# Mutating a nanobody against ribonuclease P protein

The target is the ribonuclease P protein component from Lactobacillales: MKKSYRVKSEKDFQALFSKGKSYANRKFVIYRLAKEQPHYRLGLSVSKKLGNAVTRNLIKRRLRHIVMALDLKDCHHDIVIIARKGVEGLTYQEMKSNLIHVLKIADLL

The starting nanobody, numbered sequentially along its chain: QVQLQESGGGLVQPGGSLRLSCSASGSLSDIIQAGWYRQALGKQRELVANIIDDIFIFYIDSVKGRFTISRDNAKNMVYLQMNSLKPEDTAVYFCNAHEFSGESPGRAEKYWGQGTQVTVSS

Modelled complex:
Amino acid sequence: MKKSYRVKSEKDFQALFSKGKSYANRKFVIYRLAKEQPHYRLGLSVSKKLGNAVTRNLIKRRLRHIVMALDLKDCHHDIVIIARKGVEGLTYQEMKSNLIHVLKIADLL
Amino acid sequence: QVQLQESGGGLVQPGGSLRLSCSASGSLSDIIQAGWYRQALGKQRELVANIIDDIFIFYIDSVKGRFTISRDNAKNMVYLQMNSLKPEDTAVYFCNAHEFSGESPGRAEKYWGQGTQVTVSS
């Protein structure tokens, strides 16, 4: 995923957590904040409590792949996805199903 | 519904410490996110720290390494341990929580405490 599609700055994270809307299911928490921007930006948070670096990087890679495959063409939000306990035990298809579910709740699909 | 009440504020010298507490009426096991905000005189309320479940913690840069957020669901408490306090930490501190309740997966309900004053002055 291109760097321009990533939430990076502390101010952007702070705005997202303080002004954004939040949504959850059993596997994910999502924050979203509408922005004046040409496309969405994505932040992913996978805690050290969910596994070692190899496991966490695999989860992040899968989540990025799922979001890219959903092709959010009309989305102009900053989005942060926080993996909850139990995500580390999901298959790719279970991860995708749960992520689609919470994205629909968040009105991003 | 969750109702929040802060305590532990006061006057302290620079370099000192305070521990803020936030008691919740209701179970914190229903609350996915809790946090602390502060508002200095003449300024907008700003986020200080968030905790989501017990696995994700965010701090603003100005408090990293000095402040620690934690929660104790058995006691229905959220804490902010504030060390190495500086005059610029002077503010009213507000506890905040987001409850994700209901049968439908849902939008967060936001709750605020009334605030507790922290003054750092020589």

All structures and binding changes here are computed predictions, not measurements.

## Step 1: I55V and F56H

Problem: Do I55V and F56H, in CDR2, affect predicted binding?

Solution: They seem to: it weakens. Val55 loses isoleucine's backbone hydrogen bond to target Ser47 and its contact with Arg84. His56 gains hydrogen bonds to target Ser45 and Ala83 but leaves Phe17, perhaps a poor trade for hydrophobic contact. The starting design remains the parent.

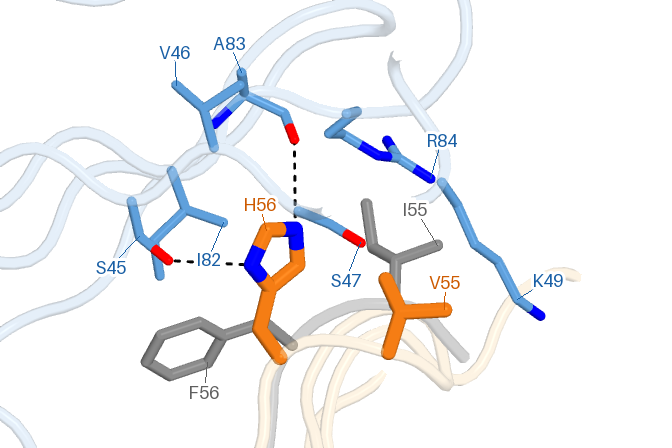
F56H and I55V near target Ser45, Ser47 and Ile82, with old side chains gray, new ones orange and target residues blue. Each close-up shows one of several predicted models, with close polar atoms joined by dashes; the discussion ignores those that don't recur across predictions.

## Step 2: F100Y

Problem: Does F100Y, in CDR3, strengthen or weaken the modelled complex?

Solution: It does neither. The ring still meets target Tyr23 and Ala24, though no longer Ser22, and the added hydroxyl finds no partner. The parent stays.

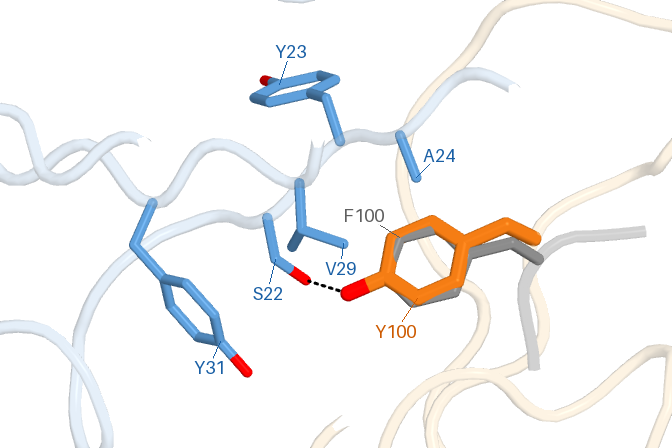
F100Y beside target Ser22, Tyr23 and Ala24.

## Step 3: I55V and E103T

Problem: Is the predicted effect of I55V with E103T positive, negative or null?

Solution: Null. Val55 keeps the backbone bond to target Ser47 but stops leaning against Lys49 and Arg84. CDR3 position 103 makes no steady contact either way. Neither mutation is kept.

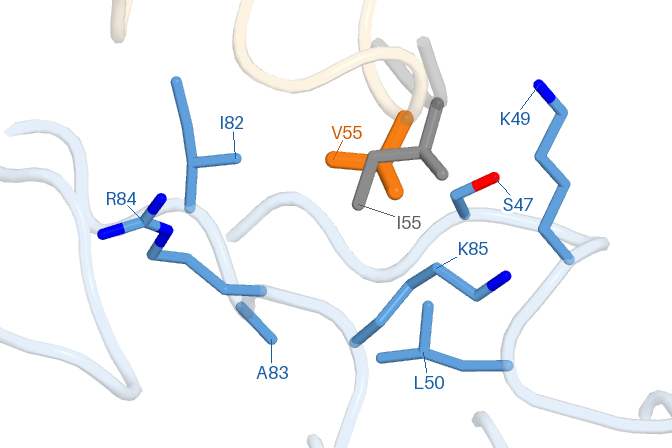
I55V near target Ser47, Lys49 and Arg84.

## Step 4: H98R

Problem: Is H98R, in CDR3, likely to harm binding?

Solution: No, it is predicted to be neutral. Arginine preserves histidine's hydrogen bond to target Ser22 and adds only some packing there. The parent is unchanged.

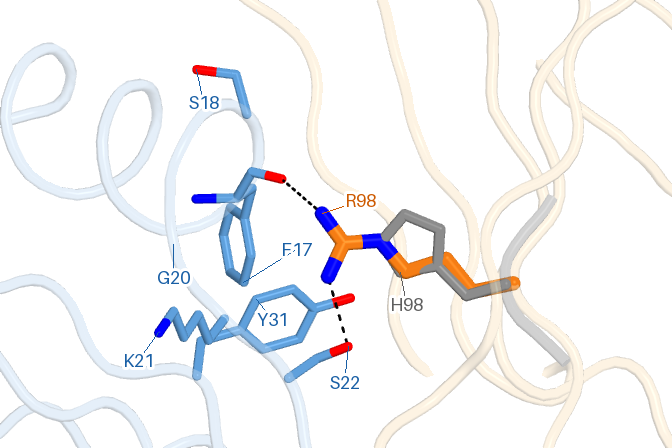
H98R near target Phe17, Gly20 and Ser22.

## Step 5: A108L

Problem: Does A108L, in CDR3, affect predicted binding?

Solution: It seems to: binding improves. Leucine retains alanine's backbone-to-backbone hydrogen bond with target Ser22 and lies along the Ser22–Ala24 strand, probably shielding that bond while burying more surface. Binder His98 also reaches target Tyr31. This becomes the parent.

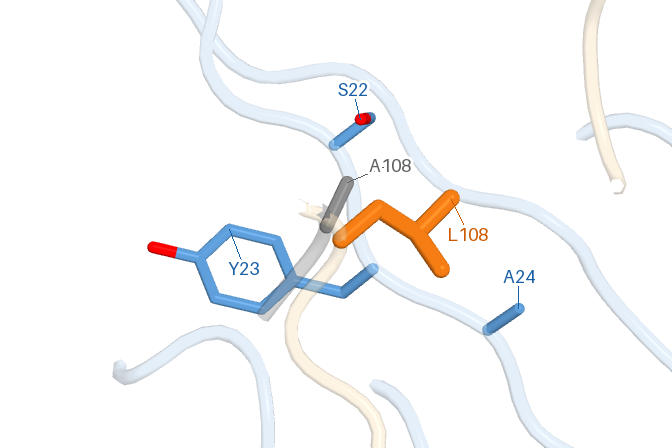
A108L beside target Ser22, Tyr23 and Ala24.

## Step 6: I55P and L108Q

Problem: Do I55P and L108Q strengthen or weaken the modelled complex?

Solution: They weaken it greatly, and the pose shifts. Proline, rigid and lacking a backbone NH, loses the bond to target Ser47. Polar Gln108 only grazes target Ser22 and Tyr31. Either could be responsible, and both are dropped.

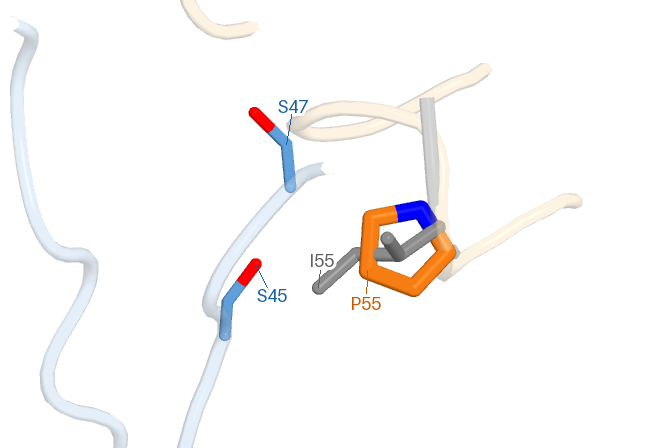
I55P near target Ser45 and Ser47, with the old binder overlaid on the new pose.

## Step 7: L108Y

Problem: Is the predicted effect of L108Y positive, negative or null?

Solution: Strongly negative. Tyrosine hydrogen-bonds to target Ser22, but the backbone pairings of binder 108 with Ser22 and binder Gly106 with Ala24 disappear. The ring may be too bulky to lie along the strand. Leu108 stays.

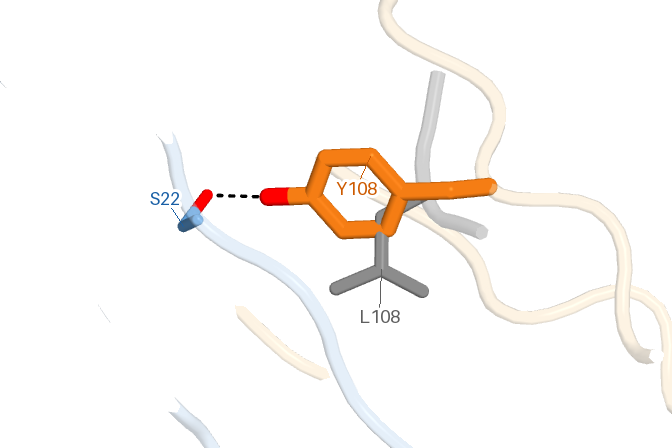
L108Y beside target Ser22, with the old binder overlaid on the new pose.

## Step 8: I52A

Problem: Is I52A, in CDR2, likely to harm binding?

Solution: Yes, the predicted harm is large. Isoleucine rests against target Val29 and Tyr31, whereas alanine just brushes Ile82. Binder residues 53–55 also lose polar links to the target, suggesting that Ile52 braces the loop. It is retained.

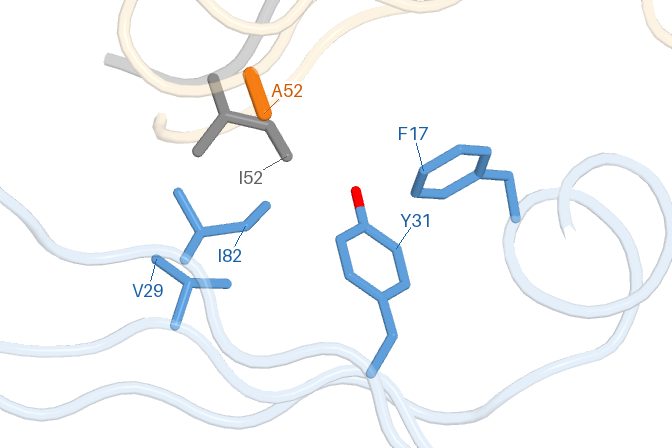
I52A near target Val29, Tyr31 and Ile82.

## Step 9: F58S and G106V

Problem: Do F58S and G106V affect predicted binding?

Solution: They seem to: it weakens sharply. In CDR2, Phe58 covers target helix residues Glu10, Phe13, Gln14 and Phe17, while little serine scarcely reaches Phe17. In CDR3, Val106 loses glycine's backbone bond to target Ala24. Both losses could matter, and the parent stands.

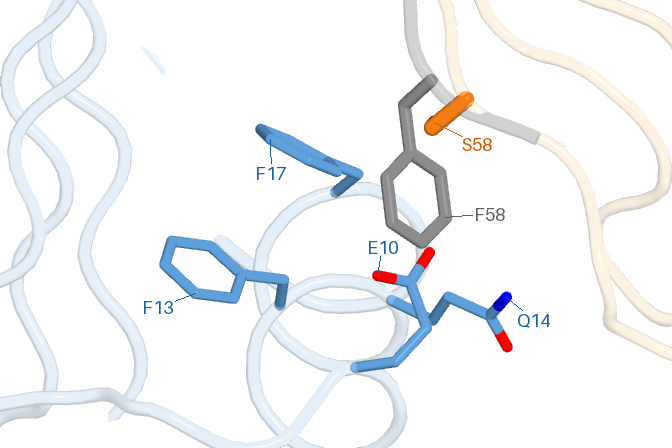
F58S beside target Glu10, Phe13, Gln14 and Phe17.

## Step 10: L108F

Problem: Does L108F strengthen or weaken the modelled complex?

Solution: It weakens it. Phenylalanine touches target Ser22 and Tyr23 but, like tyrosine, loses the backbone bonds to Ser22 and, through binder Gly106, Ala24. Hydrophobicity alone seems insufficient, and leucine remains.

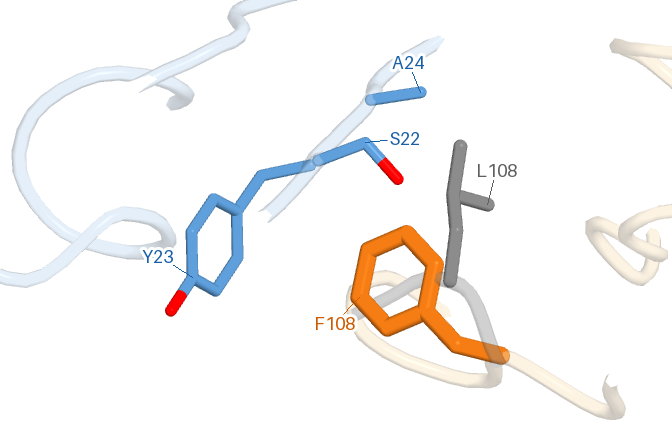
L108F beside target Ser22, Tyr23 and Ala24.

## Step 11: I32D and R107S

Problem: Is the predicted effect of I32D with R107S positive, negative or null?

Solution: Strongly negative. In CDR1, Asp32 turns a glancing contact with target Arg84 into a salt bridge. In CDR3, Ser107 escapes the like charge of target Lys21 but abandons Tyr23, and both neighbouring backbone bonds vanish. Those losses apparently outweigh the better electrostatics. The pair is discarded.

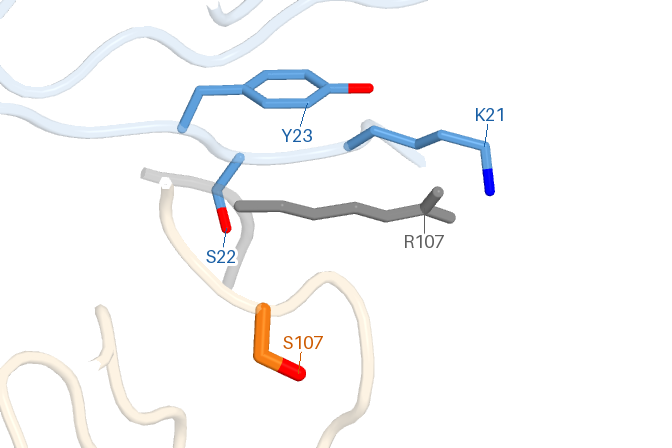
R107S near target Lys21, Ser22 and Tyr23.

## Step 12: F100M and L108I

Problem: Are F100M and L108I likely to harm binding?

Solution: Yes, severely, by prediction. Met100 keeps contact with target Ala24 and adds Asn25. Ile108 holds only target Tyr23 and loses the Ser22 backbone bond. Branching near the backbone may fit poorly, though methionine's share is unknown. The parent stays.

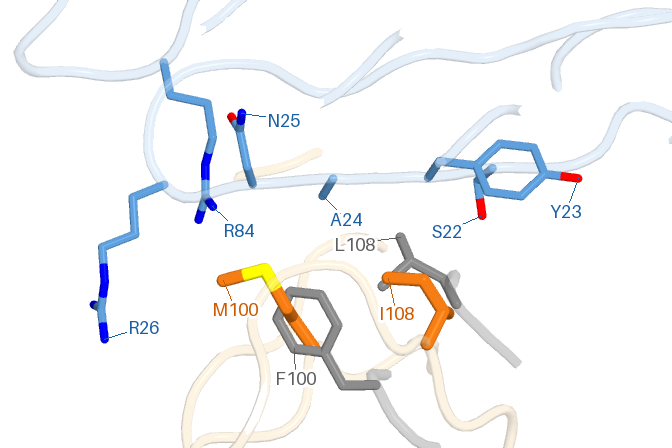
L108I and F100M along target Ser22 to Arg26.

## Step 13: I55V and H98R

Problem: Do I55V and H98R together affect predicted binding?

Solution: They seem to: binding improves. Arg98 exchanges histidine's hydrogen bond to target Ser22 for bonds to the Phe17 and Gly20 backbone, whose carbonyls suit its long, positive side chain. Val55 merely touches target Ser47, while binder Asp54 gains a salt bridge to target Lys49. Both mutations appeared in neutral steps earlier, so the gain may depend on their combination or on Leu108. This is the new parent.

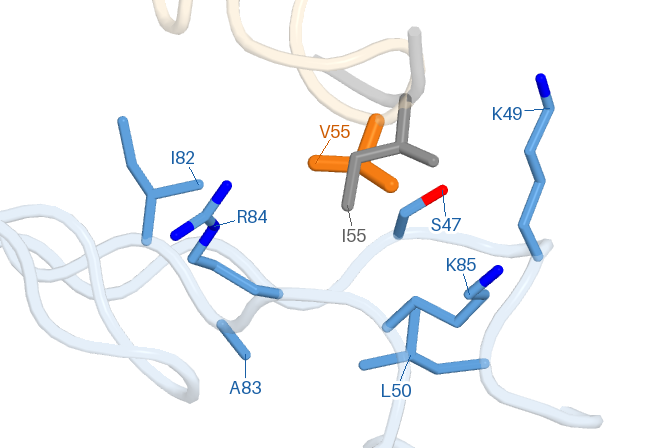
I55V near target Ser47, Lys49 and Arg84.

## Step 14: N50S and I52L

Problem: Do N50S and I52L, in CDR2, strengthen or weaken the modelled complex?

Solution: They weaken it greatly. Ser50 loses asparagine's faint contact with target Phe17, and Leu52 swaps target Val29 for Phe17. The pose shifts, and binder Asp53 loses its salt bridge to target Arg84. Isoleucine's exact shape may matter, but the effects cannot be separated. Neither is kept.

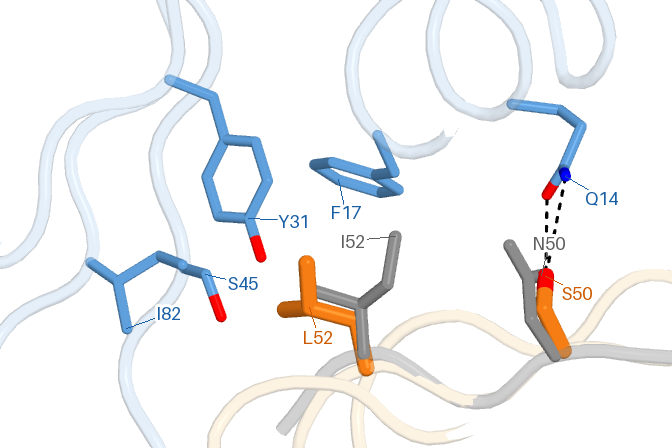
I52L and N50S near target Phe17, Tyr31 and Ile82, with the old binder overlaid on the new pose.

## Step 15: R107D

Problem: Is the predicted effect of R107D positive, negative or null?

Solution: Negative. Aspartate removes the like charge near target Lys21 and still touches Tyr23, so local contacts do not explain the decline. Farther away, binder Asp54 loses its salt bridge to target Lys49. Arg107 stays.

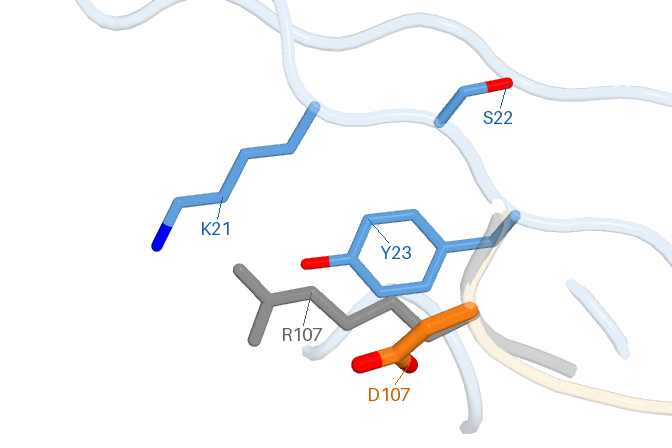
R107D near target Lys21, Ser22 and Tyr23.

## Step 16: F56Q and R98W

Problem: Are F56Q and R98W likely to harm binding?

Solution: Yes, the expected loss is large, and the pose moves. Gln56 bonds to the target Ser47 backbone but leaves Phe17 and Ser45. Trp98 adds contact with target Val29 but forfeits arginine's bonds to Phe17 and Gly20. Either trade could be costly, and both are rejected.

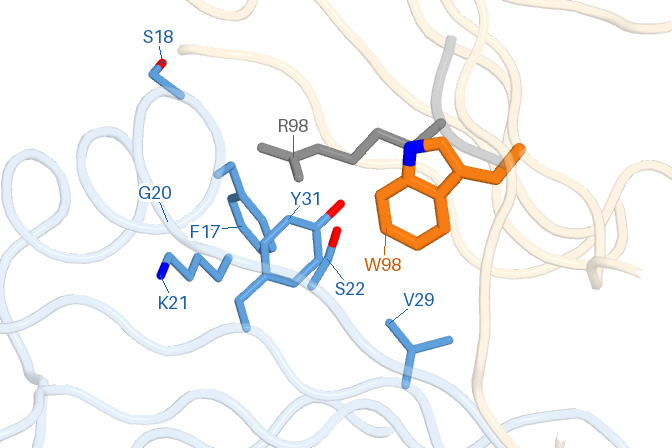
R98W near target Phe17, Gly20, Val29 and Tyr31.

## Step 17: S104R

Problem: Does S104R, in CDR3, affect predicted binding?

Solution: It doesn't appear to. Neither side chain makes steady contact with the target, so the added charge probably faces solvent. The parent is unchanged.

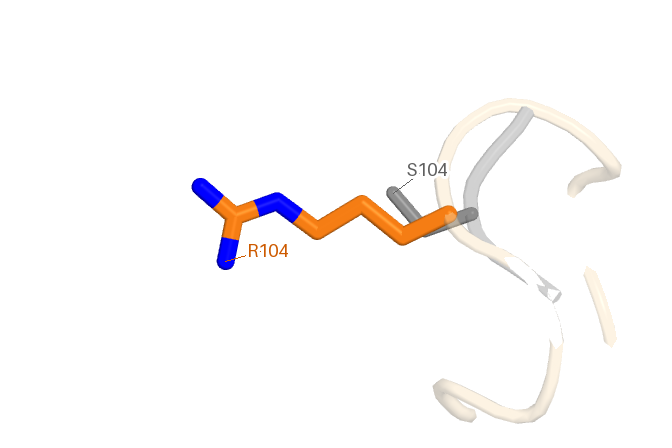
S104R, with no target residue close enough to draw.

## Step 18: D54E and R107M

Problem: Do D54E and R107M strengthen or weaken the modelled complex?

Solution: They weaken it. In CDR2, the longer Glu54 loses aspartate's backbone bond and salt bridge to target Lys49, despite its identical charge. Met107 keeps contact with target Tyr23 and sheds the like charge near Lys21. Either may contribute, and the parent stands.

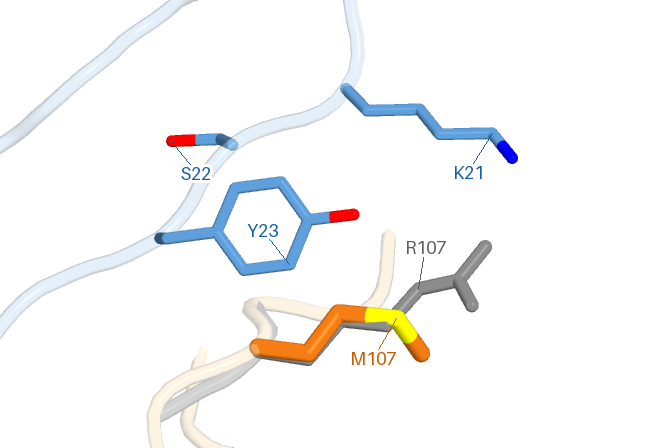
R107M near target Lys21, Ser22 and Tyr23.

## The resulting design

The best design comes from step 13 and carries I55V, H98R and A108L. It is predicted to bind far better than the start, with a confidently modelled interface.

Its sequence: QVQLQESGGGLVQPGGSLRLSCSASGSLSDIIQAGWYRQALGKQRELVANIIDDVFIFYIDSVKGRFTISRDNAKNMVYLQMNSLKPEDTAVYFCNAREFSGESPGRLEKYWGQGTQVTVSS

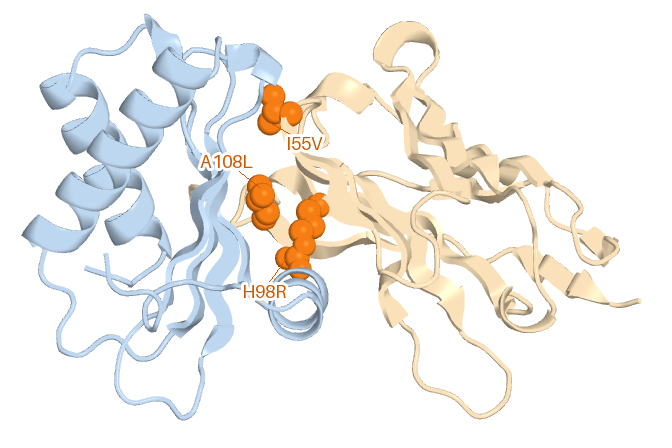
The final complex, with the target pale blue, the binder pale orange and side chains that differ from the start as orange spheres.

## What this target wants

The predictions favor a CDR3 that pairs with the target's Ser22–Ala24 strand through the backbones of Gly106 and Leu108. Leucine fares best at 108, where aromatic rings disrupt the pairing. Arg98 supplies hydrogen bonds to the target Phe17 and Gly20 backbone, and Arg107 lies against target Tyr23. Every variant replacing Arg107 fares worse, despite the nearby positive charge.

In CDR2, the predictions favor hydrophobic side chains: Ile52 against target Val29, Tyr31 and Ile82, Phe56 against Phe17 and Ile82, and Phe58 along the helix. Binder Asp53 and Asp54 complement target Arg84 and Lys49, while position 55 accommodates isoleucine or valine.

The models argue against shrinking Ile52 or sacrificing backbone pairing. More tentatively, since the evidence comes from paired mutations, they disfavor polar residues at 56 and 58, proline at 55, glutamate at 54, and glutamine or isoleucine at 108. The substitutions tried at 103 and 104, which lack steady target contact, offer no predicted gain.